# Side-chain replacements in a nanobody against a Williamsoniiplasma RNA-binding protein

The nanobody covers a patch of a Williamsoniiplasma RNA-binding protein formed by several loops, adjoining strand residues and the end of the C-terminal helix. This surface mixes polar and hydrophobic side chains with exposed backbone.

Target sequence: MSITTNNLRKDLFSKTLIDRHDLIRIVKTKNNEILIDHQQNLSGRGAYIQKNKQAILSLKKTNGLSRSLKTKVDESIYNQLLELFNE

Starting nanobody sequence: EVQLVESGGGLVQPGRSLTLSCAASGFTNLVLKMGWYRQAPGKQRELVAAIRTQQIKYADSVKGRFTISRDNAKNSIYLQMNSLRPEDTALYYCARTTVGDSNKRETYWGQGTQVTVSS

The two are predicted to dock like this:
């Protein structure tokens, strides 16, 4: 049996708390790299978005990651996120 | 090592119900999709039900009769199959699509559990 932990994170699209396993984490590392954190185990400031192409398109339009990660974020990370849903 | 294990299949009469279970273990990568597929003899494998985050999709042939659900604490998904029909006879597979560090998608399959609906 696992110990109960708080797995809720704010989804940047819905602005509601969602189980982090239903979200994609984007992290700003100590080296100022912006990465998709596929296993949710990298150190750094994190931002979370639901696993939904429309949510990512909406976030790209507003550059919402820049505000959440408190750093300039260029277009490449949004393109990487969108590519997760391509076949 | 990743693993998907289905259970709950069997032989049932038309109109009856079954619940399938799929337990996942060893998965650490980002999960994009979880779902149930089936393959009847002589047919192509087809989607039955899938979950992407909060979006659920069903094949038209099972809408209103089948319900997919999940339990994150048990790392499991379920398929409640009501009002079973002979055409639901198939080998039912659990599947999970993940993305790893190379942004490459991988789909993992269980071994399958047989559902047979026959009078």
């Amino acid at each position: 049996m696992s110990i109960t932990t708080n797995n809720l994170r704010k989804d940047l699209f819905s602005k509601t708390l969602i189980d982090r396993h239903d979200l994609i984490r984007i992290v700003k590392t100590k080296n100022n790299e912006i990465l998709i954190d596929h296993q949710q185990n990298l150190s750094g400031r994190g931002a979370y978005i639901q696993k939904n192409k429309q949510a990512i398109l909406s976030l790209k339009k507003t550059n919402g990651l820049s505000r959440s990660l408190k750093t300039k974020v260029d277009e490449s990370i949004y393109n990487q996120l969108l590519e997760l849903f391509n076949e | 090592e990743v693993q998907l294990v289905e259970s709950g299949g069997g032989l049932v009469q038309p109109g009856r119900s079954l619940t399938l279970s799929c337990a996942a273990s060893g998965f650490t990568n980002l999960v994009l999709k979880m779902g149930w597929y089936r393959q009847a003899p002589g047919k192509q494998r087809e989607l039955v039900a899938a979950i992407r985050t909060q979006q659920i999709k069903y094949a038209d042939s099972v809408k209103g009769r089948f319900t997919i659900s999940r339990d994150n604490a048990k790392n499991s998904i379920y398929l409640q199959m009501n009002s079973l029909r002979p055409e639901d006879t198939a080998l039912y597979y659990c599947a999970r699509t993940t993305v790893g560090d190379s942004n490459k998608r991988e789909t993992y399959w269980g071994q399958g559990t047989q559902v047979t609906v026959s009078s």

All structures and binding effects described here, however reasonable they seem, are computed and have not been measured. Numbering is sequential along each chain and follows no antibody scheme. Every replacement is in the nanobody, and each candidate is compared with the current lead, initially the starting sequence.

## 1. Positions 31, 32 and 52

Proline in place of Val31, valine in place of Leu32 and asparagine in place of Arg52 are predicted to weaken binding greatly. No reliable pose emerges. Proline lacks an amide hydrogen and may disrupt Val31's backbone hydrogen bond to target Lys51, though its effect is not isolated.

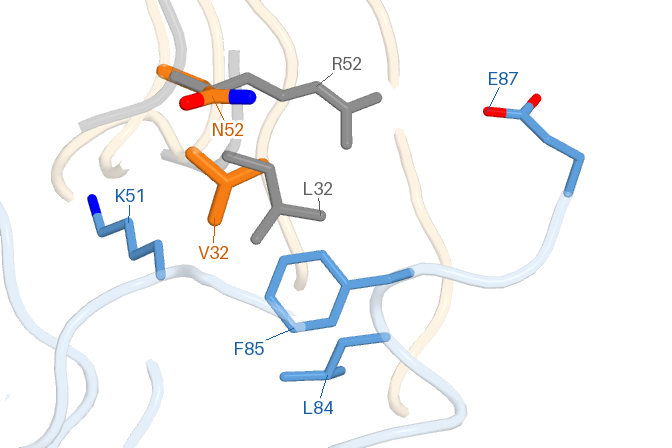
Arg52 to asparagine and Leu32 to valine, overlaid on the earlier pose, with old side chains gray, new ones orange and target Lys51, Leu84, Phe85 and Glu87 blue. Here and below, any dashes link polar atoms that lie close in one sampled model; a bond that most other predictions lack is treated as absent in the text.

## 2. Position 101

Proline in place of Asp101, in CDR3, is expected to help. Aspartate only grazes target His38, whereas proline rests against it, probably offering a better packing surface and a stiffer loop. This candidate becomes the current lead.

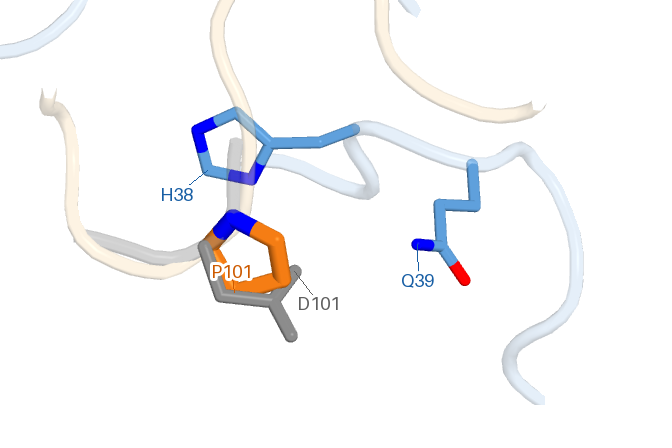
Asp101 to proline, beside target His38 and Gln39.

## 3. Positions 28, 52 and 54

Leucine in place of Thr28, proline in place of Arg52 and aspartate in place of Gln54 are predicted to be beneficial. Position 28 still packs against target Gln39, position 52 loses a salt bridge to target Glu87, and Asp54 brushes target residues 51–53. These contacts do not readily explain the gain. All three replacements are carried forward.

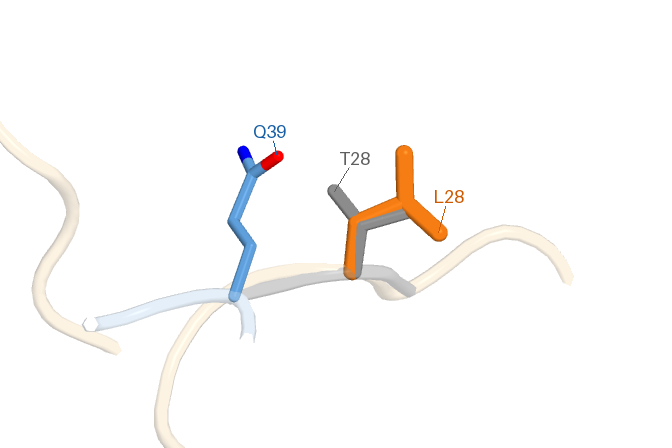
Thr28 to leucine, beside target Gln39.

## 4. Positions 53, 98 and 100

Phenylalanine in place of Thr53, valine in place of Thr98 and threonine in place of Gly100 are expected to hurt considerably. Positions 53 and 100 lose hydrogen bonds to target Lys51 and His38, respectively, and either loss could matter. Position 98 has no stable contact before or after.

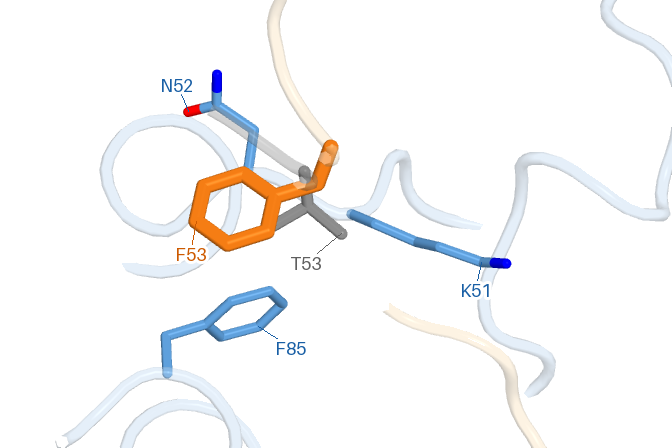
Thr53 to phenylalanine, near target Lys51, Asn52 and Phe85.

## 5. Positions 53, 101 and 103

With glutamine in place of Thr53, glycine in place of Pro101 and histidine in place of Asn103, binding is predicted to weaken sharply. Position 53 loses its hydrogen bond to the target Lys51 backbone, while CDR3 gives up proline packing and a hydrogen bond at target His38.

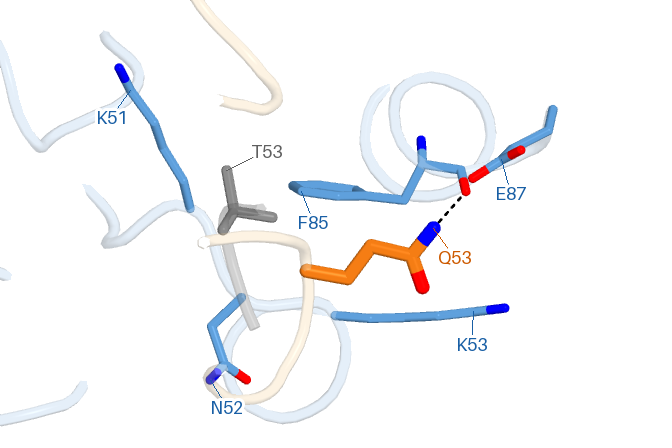
Thr53 to glutamine, near target Lys51 and Phe85.

## 6. Positions 28, 52 and 105

Aspartate in place of Leu28, phenylalanine in place of Pro52 and lysine in place of Arg105 are predicted to strengthen binding. Phe52 lies against target Phe85 and Glu87, plausibly covering surface that proline cannot reach. Asp28 and Lys105 preserve the earlier contacts, Lys105 adds packing against target Leu84, and Asp54 gains a backbone hydrogen bond with target Lys51. The three enter the current lead together.

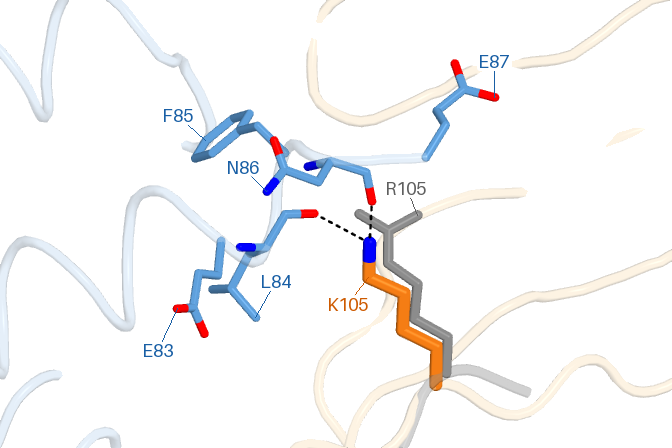
Arg105 to lysine, beside target Leu84 and Asn86.

## 7. Positions 54, 100 and 105

Histidine in place of Asp54, tyrosine in place of Gly100 and threonine in place of Lys105 are predicted to be strongly deleterious. The replaced residues all form hydrogen bonds with the target, but the new pose is too uncertain to show which survive.

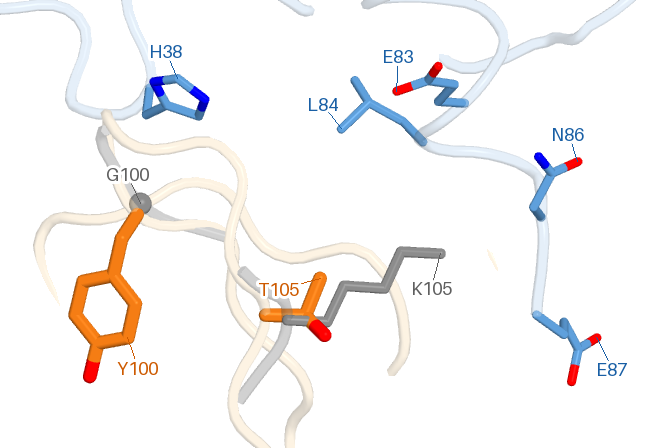
Lys105 to threonine and Gly100 to tyrosine, overlaid on the earlier pose near target His38, Leu84 and Asn86.

## 8. Positions 28, 52 and 105

Arginine in place of Asp28, with aspartate in place of both Phe52 and Lys105, is expected to hurt severely. No dependable pose results. The new carboxylates might be repelled by target Glu83 and Glu87.

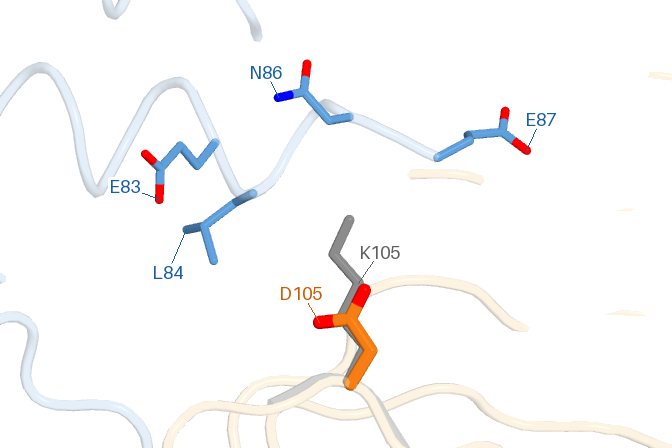
Lys105 to aspartate, overlaid on the earlier pose near target Glu83, Leu84, Asn86 and Glu87.

## 9. Positions 54, 103 and 105

Glycine in place of both Asp54 and Asn103, with arginine in place of Lys105, is predicted to be neutral. Hydrogen bonds to target Lys51, Asn52 and His38 disappear, while arginine adds one to the target Glu83 backbone. Losses and gains may cancel, and the current lead stays.

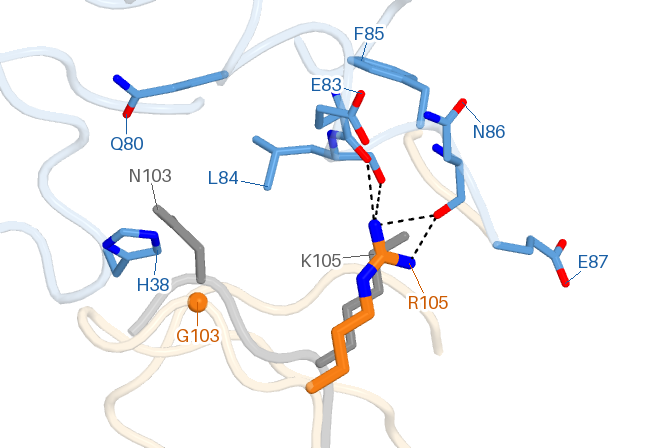
Lys105 to arginine and Asn103 to glycine, near target His38, Glu83, Leu84 and Asn86.

## 10. Position 53

Tyrosine in place of Thr53 is predicted to weaken binding. The ring reaches target Asp22 and Gln50 but leaves target Phe85. Its bulk may displace its CDR2 neighbours, since Phe52 loses target Glu87 and Asp54 loses its backbone bond to target Lys51.

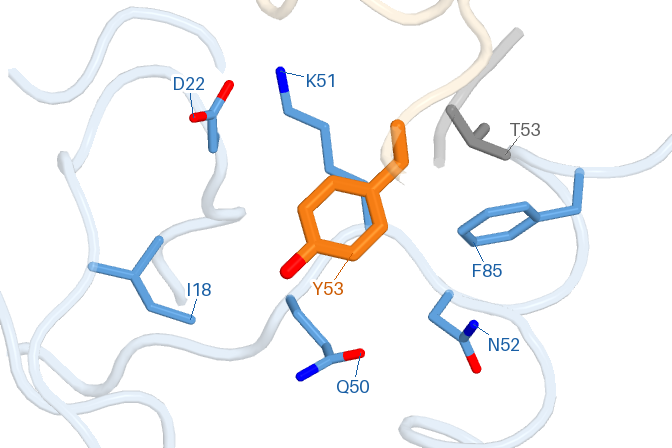
Thr53 to tyrosine, among target Asp22, Gln50, Lys51 and Phe85.

## 11. Positions 29, 30 and 52

Leucine in place of Asn29, glutamine in place of Leu30 and tyrosine in place of Phe52 are expected to hurt greatly. The complex cannot be modelled with confidence. CDR1 loses both a side chain that hydrogen-bonds to target Gln39 and a hydrophobic one that meets target Ile24 and His38.

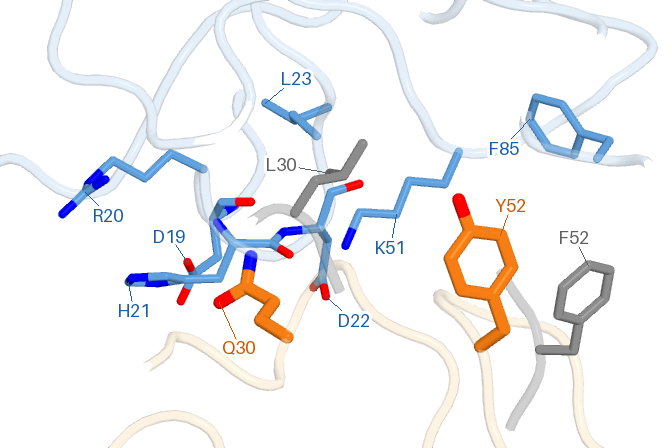
Phe52 to tyrosine and Leu30 to glutamine, overlaid on the earlier pose near target Asp22, Lys51 and Phe85.

## 12. Positions 31, 32 and 101

Combining glutamine in place of Val31, glycine in place of Leu32 and tyrosine in place of Pro101 is predicted to be highly deleterious. The old residues touch target Lys51, Leu84 (lightly) and His38, respectively. Without a trustworthy pose, the cause remains unresolved.

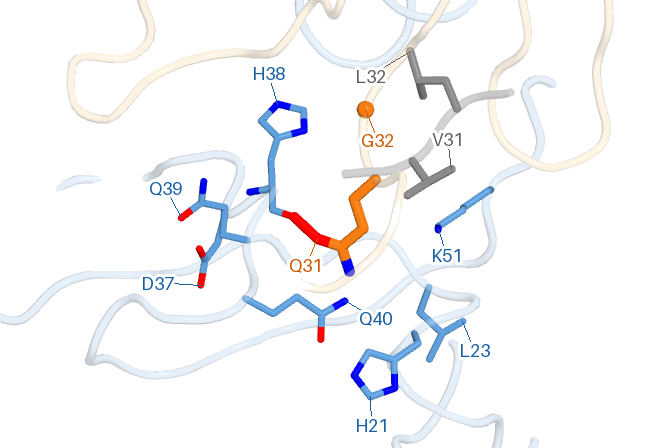
Val31 to glutamine and Leu32 to glycine, with target His38, Gln39 and Lys51.

## 13. Position 105

Arginine in place of Lys105 is predicted to strengthen binding. Lysine hydrogen-bonds to the backbone of target Leu84 and Asn86, and arginine also reaches that of Glu83. Its guanidinium group, with several spaced donors, probably suits the carbonyls exposed at the helix end. Leu30 and Leu32 gain packing against target Leu84, although Val99 loses it and Asn103 loses its bond to target His38. Arginine joins the current lead.

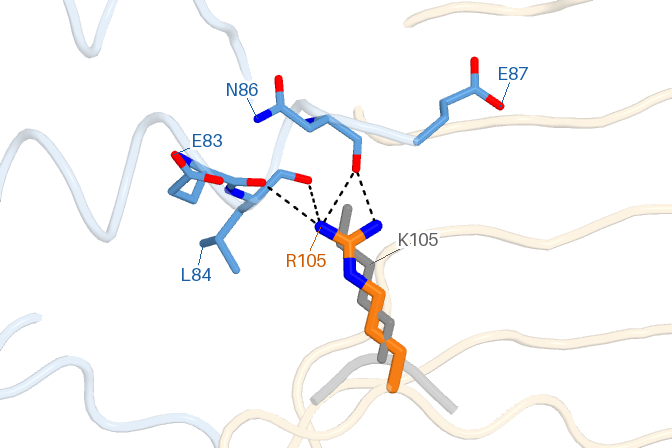
Lys105 to arginine, beside target Glu83, Leu84 and Asn86.

## 14. Positions 52, 99 and 105

Histidine in place of Phe52, glutamate in place of Val99 and phenylalanine in place of Arg105 are expected to hurt substantially. The pose is uncertain, but a phenyl ring cannot reproduce arginine's hydrogen bonds, and glutamate brings charge where valine meets target His38.

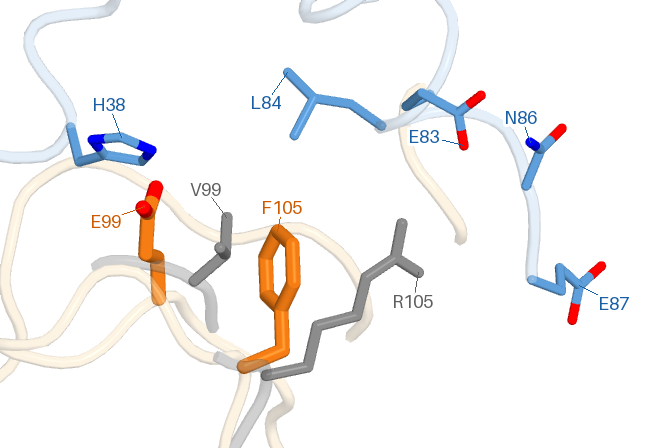
Arg105 to phenylalanine and Val99 to glutamate, overlaid on the earlier pose near target His38, Glu83 and Leu84.

## 15. Positions 28, 31 and 100

With alanine in place of Asp28, threonine in place of Val31 and proline in place of Gly100, binding is predicted to weaken greatly. Ala28 still touches target Gln39, but the nanobody shifts, and positions 31 and 100 lose their backbone hydrogen bonds to target Lys51 and His38.

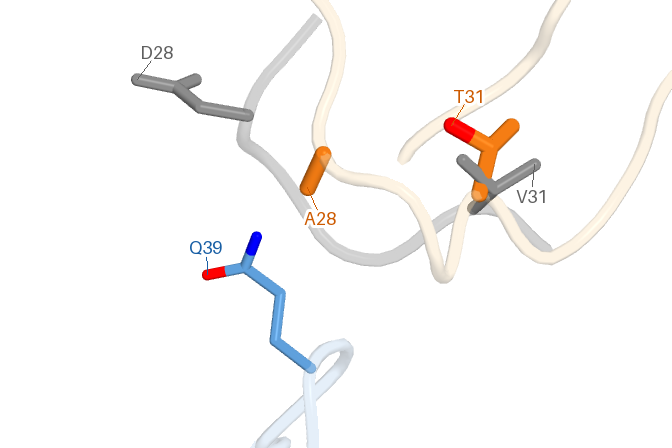
Asp28 to alanine and Val31 to threonine, with target Gln39 and the old binder overlaid on the new pose.

## 16. Positions 28, 53 and 54

Tyrosine in place of Asp28, isoleucine in place of Thr53 and glycine in place of Asp54 are predicted to be deleterious. Tyr28 retains target Gln39 and Ile53 adds target Leu84, but this packing apparently cannot offset the loss of Asp54's hydrogen bonds.

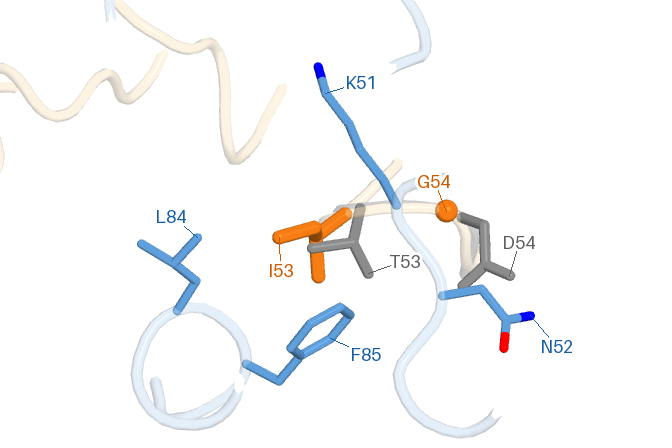
Thr53 to isoleucine and Asp54 to glycine, near target Lys51, Asn52, Leu84 and Phe85.

## 17. Position 54

Leucine in place of Asp54 is expected to hurt severely. Hydrogen bonds to target Lys51 and Asn52 give way to packing against target Gln50. This single replacement suggests that the polar, lysine-bearing target loop prefers a short hydrogen-bond acceptor to a hydrophobic side chain.

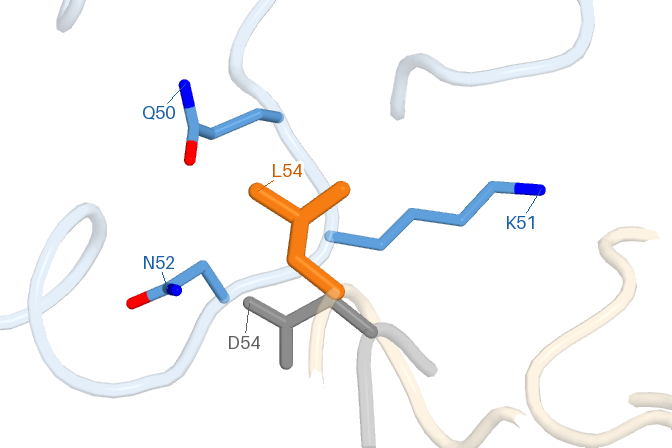
Asp54 to leucine, beside target Gln50, Lys51 and Asn52.

## 18. Positions 28, 52 and 99

Histidine in place of Asp28, with asparagine in place of both Phe52 and Val99, is predicted to weaken binding sharply. His28 keeps target Gln39 and Asn99 gains a backbone hydrogen bond to target His38. Position 52, however, lets go of target Phe85 and Glu87, which may outweigh that gain.

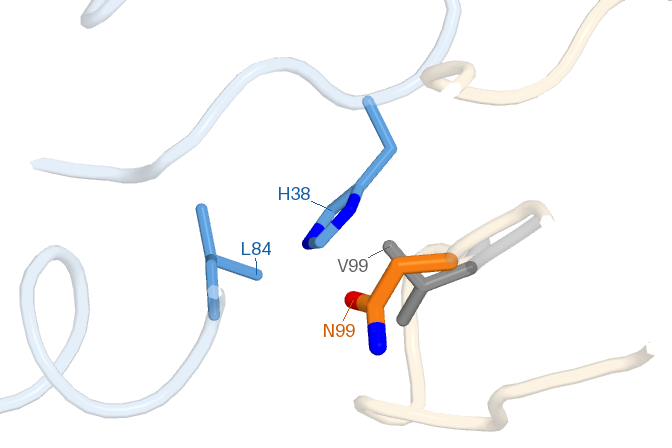
Val99 to asparagine, near target His38 and Leu84.

## 19. Position 29

Leucine in place of Asn29 is predicted to be strongly deleterious. Though similar in size, leucine only leans against target Gln39, where asparagine forms a hydrogen bond. Pro101 also loses its packing against target His38 and Gln39, suggesting that this CDR1 bond helps position CDR3.

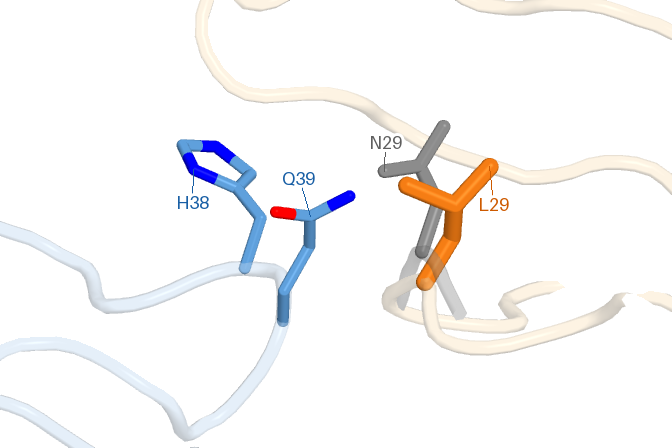
Asn29 to leucine, beside target His38 and Gln39.

## The preferred design and its interface

Candidate 13 ranks highest and is predicted to bind far better than the start. It differs by Asp28, Phe52, Asp54 and Pro101.

Final nanobody sequence: EVQLVESGGGLVQPGRSLTLSCAASGFDNLVLKMGWYRQAPGKQRELVAAIFTDQIKYADSVKGRFTISRDNAKNSIYLQMNSLRPEDTALYYCARTTVGPSNKRETYWGQGTQVTVSS

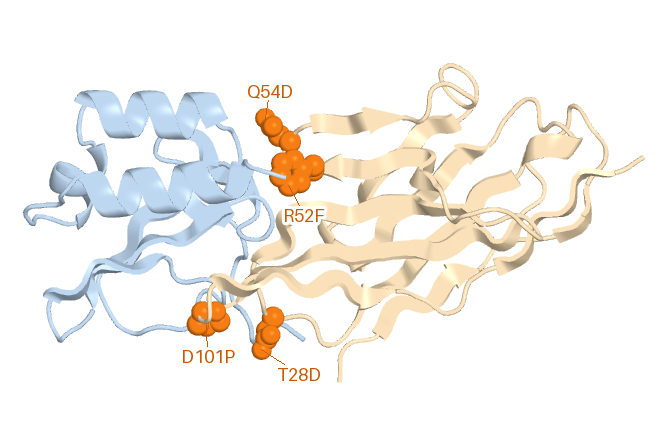
The final complex, with the target pale blue, the nanobody pale orange and side chains that differ from the start as orange spheres.

The predictions favor three polar anchors on the nanobody: Asn29 for target Gln39, Asp54 for target Lys51 and Asn52, and Arg105 for the backbone at the target's helix end. They also favor proline at 101 against target His38, and compact threonine over tyrosine at 53. Single replacements support each of these choices.

Support for phenylalanine at 52, against target Phe85, comes only from combined replacements. The same holds for hydrophobic Leu30, Leu32 and Val99 around target His38 and Leu84, and for the backbone bonds of Val31 and Gly100. Position 28 keeps its contact with varied side chains, while the salt bridges from Lys33 and Arg70 to target Glu87 and Asp22 remain untested.

The predictions argue against leucine at 29 or 54 and larger side chains at 53. Less directly, they argue against proline at 31, replacing Gly100 and losing the basic side chain at 105.